# Variants of an antibody Fv against a bacterial damage-inducible protein

The target is a bacterial damage-inducible protein, or possibly one domain of it: MRSIRYSTKFKKNLELMIRRGKDVETIKVVIAALAEGRMLDRKYKDHALTGNFVGFRDCHIEPDWILIYRIEDEILYLEKTGTHSDLFR

The starting Fv, with heavy (H:) and light (L:) chains each numbered sequentially: VH: QVQLQQSGPRLVRPSQTLSLTCAISGDSITKALRYWSWIRQSPSRGLEWLGRTAVFKPQYNYYAVSVKSRITVNPDTSRNQFTLQLNSVTPEDTALYYCARELYISIDDTVFDYWGQGTLVTVSS VL: QSALTQPASVSGSPGQSITISCTGTSSNIGEQDGVSWYQQHPDKAPKVLLYDVSKRASGVSSRFSGSKSGNTASLTISGLQAEDQADYHCSSLTNSPYTVFGGGTKLTVL

All structures and binding outcomes here come from computation, and none has been observed in an experiment.

1. L:Q32Y is predicted to impair binding, so the starting design remains the running best. The CDR-L1 glutamine lies against target Y6 and hydrogen-bonds to that residue's backbone, while its own backbone bonds to target K11. The mutant cannot be placed reliably, but a bulky ring is probably a poor substitute for the slim, polar amide.

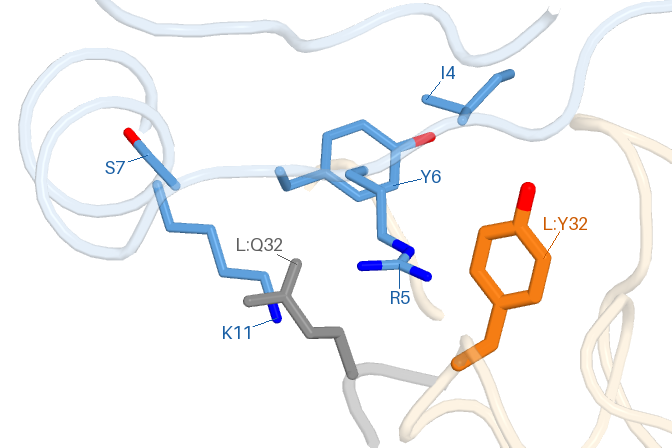
L:Q32Y overlaid on the earlier design's pose, with the old side chain gray, the new one orange, and target I4, R5, Y6, S7 and K11 blue. Dashes in these pictures mark polar contacts in a single prediction; the text counts only contacts that most of the models share.

2. L:S96R is expected to be a much weaker binder. The CDR-L3 serine only grazes target Y6 and K28, and the mutant's binding geometry is uncertain. A long, positive arginine may be both crowded here and repelled by target K28.

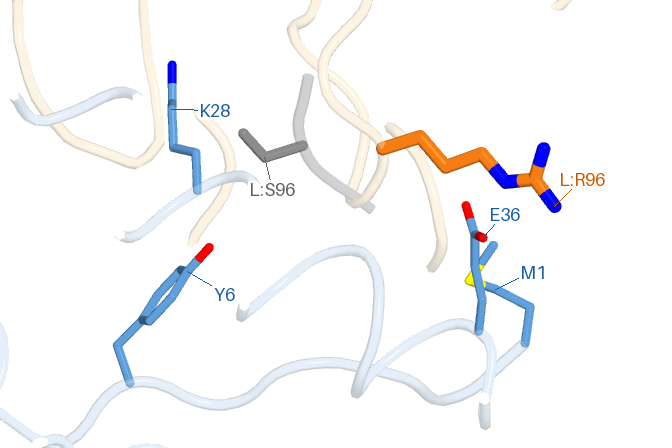
L:S96R with target M1, Y6, K28 and E36.

3. L:L33E greatly impairs predicted binding... 

Correction of chain: the change is H:L33E, in CDR-H1. The leucine makes a hydrophobic contact with target I18. No dependable structure emerges for the mutant, though a charged glutamate would plausibly be costly beside that nonpolar side chain.

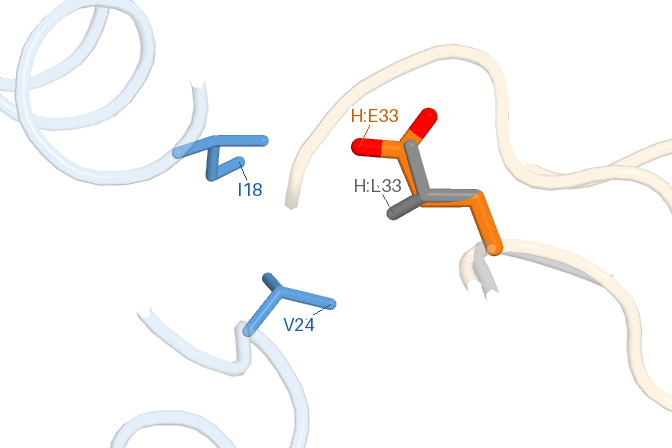
H:L33E with target I18 and V24.

4. L:E31S is predicted to improve binding greatly and becomes the running best. The CDR-L1 glutamate has no lasting contact with the target, whereas serine rests against target I4 and hydrogen-bonds to its backbone. Elsewhere, L:D33 gains a salt bridge with target K11, H:I107 reaches target I31, and L:Q32 trades its bond to the backbone of target Y6 for one to the side chain. A small, neutral residue seems to let the loop settle against the target strand.

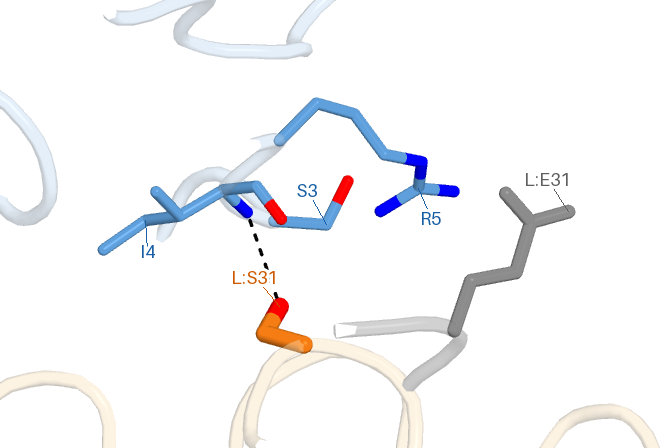
L:E31S with target S3, I4 and R5, the old binder overlaid on the new pose.

5. With L:S96V, the Fv is expected to be a weaker binder. In the running best, this serine hydrogen-bonds to target E36. Valine has no hydroxyl to do so and only brushes target M1 and A32. L:S31 also loses its hold on target I4, so the cost may extend beyond the changed position.

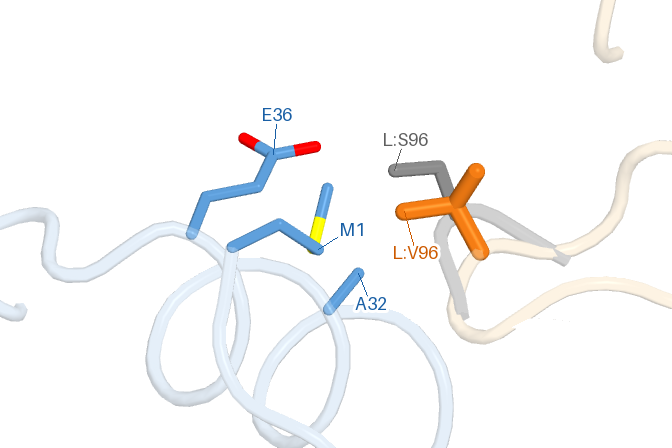
L:S96V with target M1, A32 and E36.

6. L:D33Y is predicted to impair binding severely. The CDR-L1 aspartate's salt bridge with target K11 gives way to a glancing tyrosine contact with target I4. H:Y35 loses its hydrogen bond to target K28, and H:I107 loses some packing. A new salt bridge between H:R52 and target E25 apparently cannot compensate.

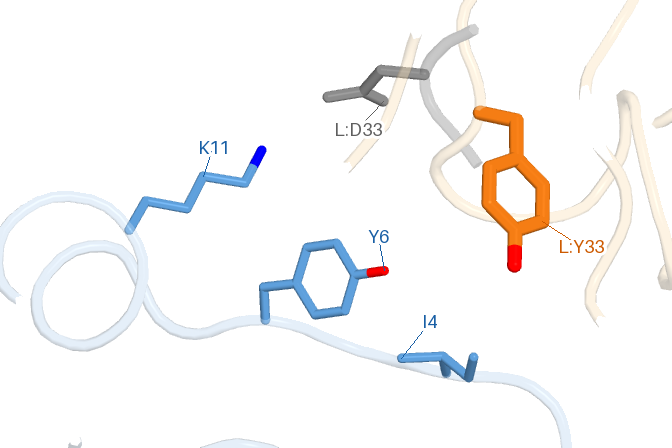
L:D33Y with target I4, Y6 and K11.

7. L:G30A adds just a methyl group, and the prediction is a much weaker binder. The CDR-L1 glycine scarcely meets target R5, and alanine makes no stable contact. The losses lie elsewhere, including the bond from L:S31 to the target I4 backbone and a salt bridge from H:K57 to target D23. Glycine may permit a loop shape that alanine resists.

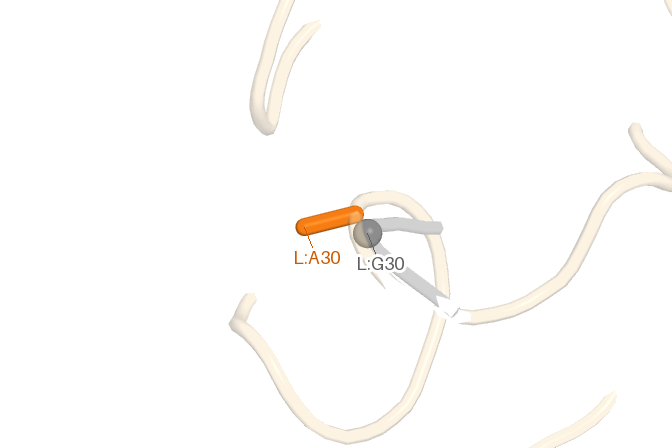
L:G30A, the old binder overlaid on the new pose, with no target residue near enough to draw.

8. H:Y60H is expected to be a weaker binder. The CDR-H2 tyrosine spans E25 and V29 on a target helix, but histidine reaches only E25. H:F56 gains contact with target D23, while H:K57 loses its salt bridge there and L:S31 lets go of target I4. The smaller, more polar ring probably covers the helix less well.

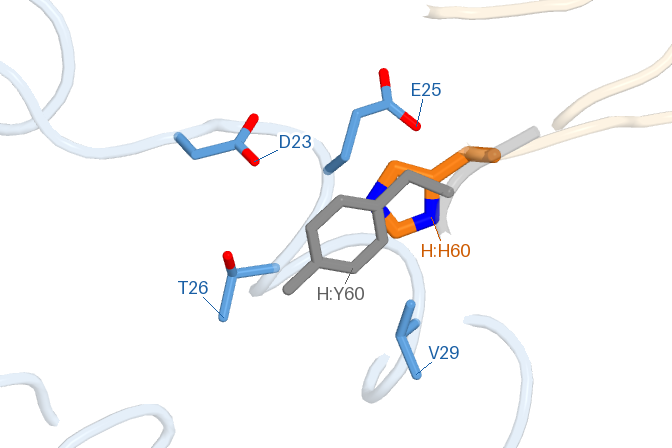
H:Y60H with target D23, E25, T26 and V29.

9. H:I107L sharply impairs predicted binding. This CDR-H3 isoleucine nestles among target Y6, K11, L14, K28 and I31, and the leucine mutant has no trustworthy placement. The two side chains share size and hydrophobicity, which suggests that the site is sensitive to where the side chain branches.

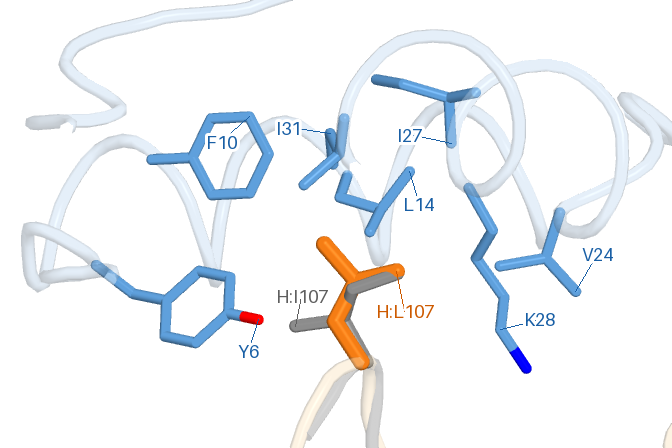
H:I107L with target Y6, F10, L14, K28 and I31.

10. A much weaker binder is expected from H:R52W. The CDR-H2 arginine sits near target K28, so the change removes a pairing of like charges. However, tryptophan only skims target E25, the binder shifts, and H:I107 loses contact with target K11 and I31. Accommodating the rigid ring likely costs more than the charge relief returns.

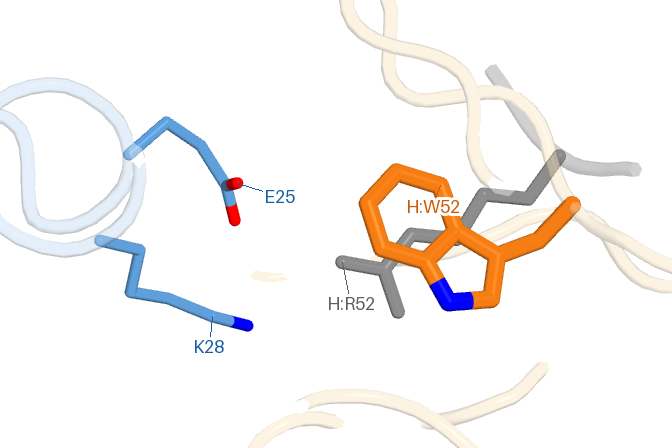
H:R52W with target E25 and K28.

11. H:I107P is predicted to impair binding greatly. It removes the isoleucine seated among target Y6, L14 and their neighbors, and the resulting complex is uncertain. Proline is shorter and constrains the backbone, so, like leucine, it probably fails to reproduce isoleucine's fit.

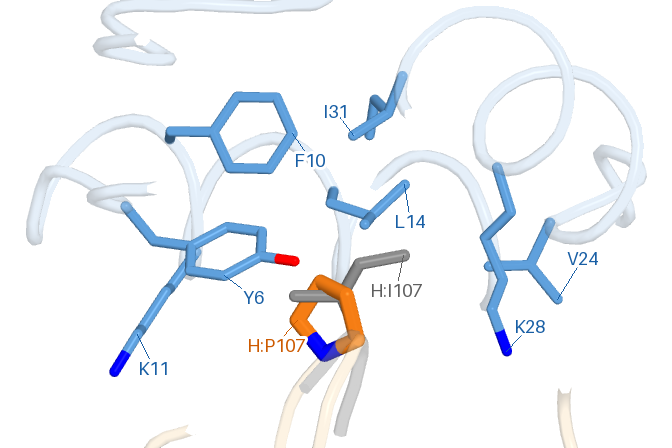
H:I107P with target Y6, F10, K11, L14, K28 and I31.

12. H:L33R is expected to be a far weaker binder. Arginine exchanges leucine's contact with target I18 for a salt bridge with target E15, while H:I107 loses some packing and L:S31 its bond to the target I4 backbone. Both charges fare poorly here, suggesting that the nonpolar contact is worth more than an added ion pair.

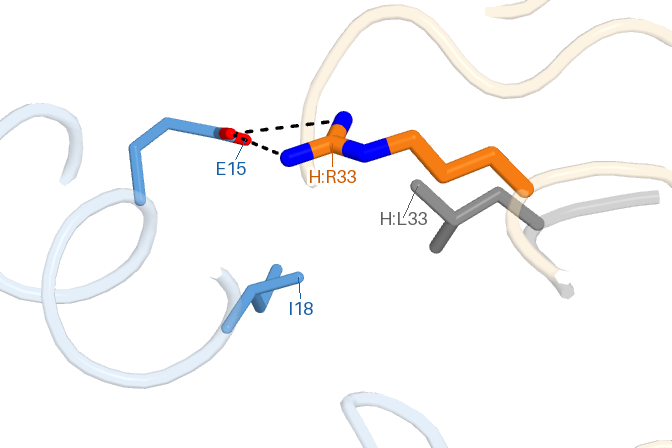
H:L33R with target E15 and I18.

13. For H:Y35F, the prediction is severely impaired binding. The CDR-H1 tyrosine leans on target E25 and hydrogen-bonds to both it and target K28. The mutant cannot be positioned with confidence, but phenylalanine lacks only the hydroxyl, which points to those bonds as important.

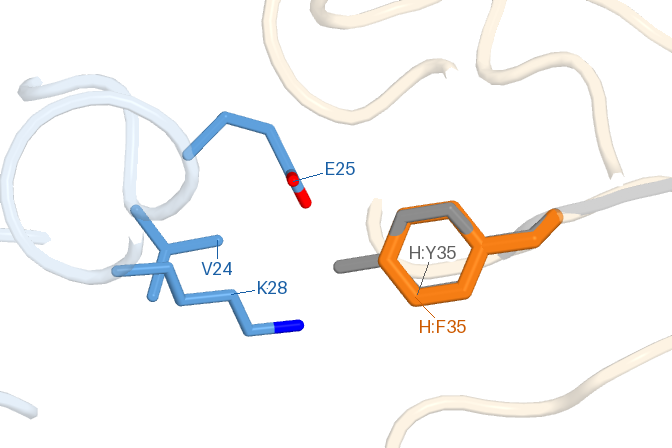
H:Y35F overlaid on the earlier design's pose, with target V24, E25 and K28.

14. L:N95G is predicted to impair binding. The CDR-L3 asparagine contacts target M1 and I4 and hydrogen-bonds to the backbone of target R2, whereas glycine keeps only a faint contact with I4. CDR-L1 gains contacts with target S3 and R5, but H:I107 loses some packing and H:K57 its salt bridge. In this background, the losses seem to dominate.

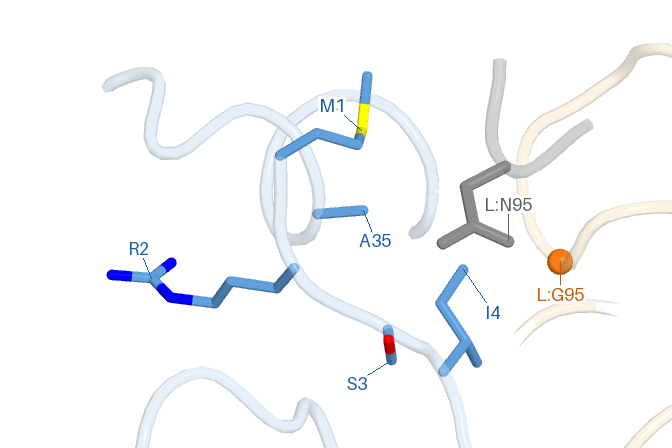
L:N95G with target M1, R2, S3, I4 and A35.

15. H:Y104V is expected to make the Fv a much weaker binder. The CDR-H3 tyrosine lies across target I18 and V24. Valine is probably too short to cover this hydrophobic patch, although no reliable mutant structure is available to show it.

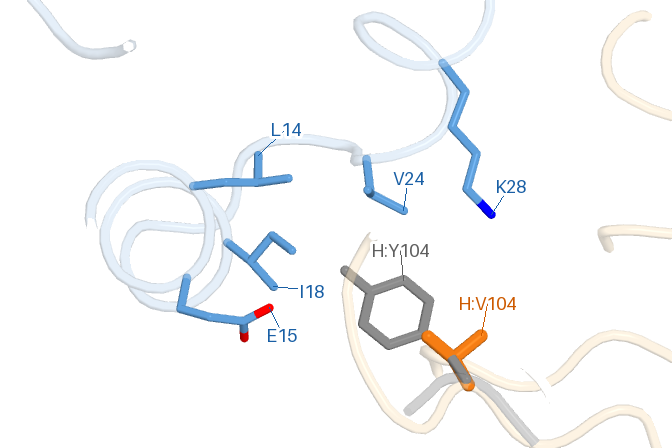
H:Y104V overlaid on the earlier design's pose, with target L14, E15, I18, V24 and K28.

16. L:P97V is predicted to improve binding and joins L:E31S in the running best. The CDR-L3 proline only grazes target A32, and valine has no persistent contact, so local contacts do not explain the result. Elsewhere, H:A54 meets target E25, L:S27 bonds to target S3 and L:S31 meets target R5, while several contacts disappear, including the bond from L:S31 to the target I4 backbone. Releasing proline's constraint may let the loops rearrange.

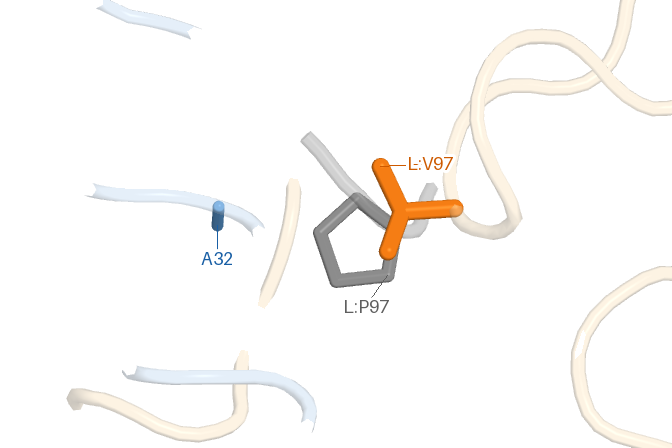
L:P97V with target A32.

17. L:N95G, now made alongside L:V97, is expected to give a stronger binder and is carried forward. Asparagine's hydrogen bonds to the backbone of target R2 and I4 give way to slight contacts with target M1, I4, A32 and A35. H:I107 regains target I31, H:Y60 reaches target T26 and the L:S26 backbone bonds to target S3, although H:Y35 loses its bond to target K28 and H:Y104 leaves target I18. Only L:P97V distinguishes this from mutant 14, so glycine's effect depends on that neighbor, perhaps through the shape of CDR-L3.

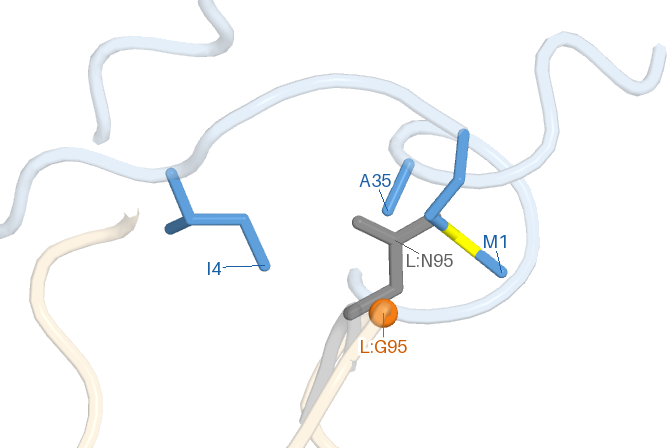
L:N95G with target M1, I4 and A35, the old binder overlaid on the new pose.

18. L:S31D impairs predicted binding and is not kept. Aspartate preserves serine's hydrogen bond to the target I4 backbone, but L:S27 leaves target M1, and the backbones of L:G30 and L:Q32 lose their bonds to target R5 and I4, respectively. Glutamate also trails serine here, so a negative charge may hinder the seating of this loop.

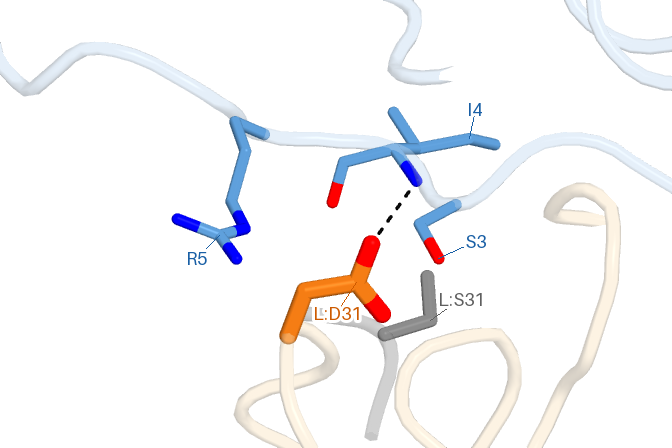
L:S31D with target S3, I4 and R5.

The best design overall is mutant 17, L:E31S+L:N95G+L:P97V. Its interface is modelled with confidence, and it is expected to be a much stronger binder than the start.

Its sequence: VH: QVQLQQSGPRLVRPSQTLSLTCAISGDSITKALRYWSWIRQSPSRGLEWLGRTAVFKPQYNYYAVSVKSRITVNPDTSRNQFTLQLNSVTPEDTALYYCARELYISIDDTVFDYWGQGTLVTVSS VL: QSALTQPASVSGSPGQSITISCTGTSSNIGSQDGVSWYQQHPDKAPKVLLYDVSKRASGVSSRFSGSKSGNTASLTISGLQAEDQADYHCSSLTGSVYTVFGGGTKLTVL

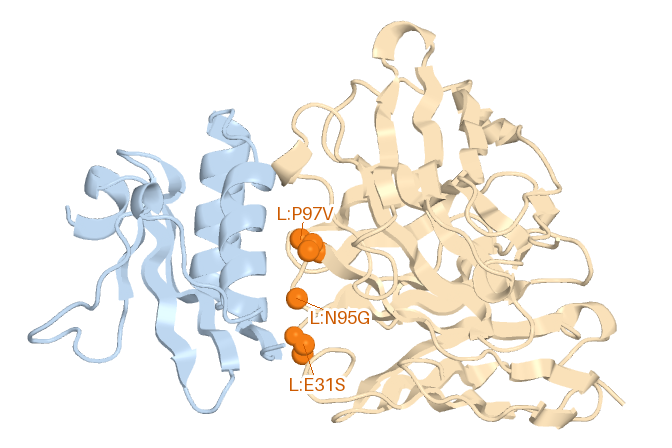
The whole final complex, with the target pale blue, the binder pale orange and the side chains that differ from the start as orange spheres.

Against the target's helices, the predictions favor closely fitted hydrophobic and aromatic side chains. H:I107 is central, lying among target Y6, F10, L14, K28 and I31 in the final model. Around it, they favor tyrosine at H:35 for its hydrogen-bonding hydroxyl, tyrosines at H:60 and H:104 for their broad rings, and leucine over a charged residue at H:33. H:D108 supplies a salt bridge with target K11, though no mutant tests it.

Along the target's N-terminal strand, the predictions favor a close-lying CDR-L1 that offers hydrogen bonds: glycine at L:30, a small neutral serine at L:31, glutamine at L:32 and aspartate at L:33. In CDR-L3, they favor serine at L:96 and valine at L:97, which finally contact target K28 and A32, respectively, and glycine at L:95 only once that valine is present. They disfavor acidic residues at L:31, bulky rings at L:32, L:33 or H:52, arginine or valine at L:96, and even a change as mild as leucine at H:107.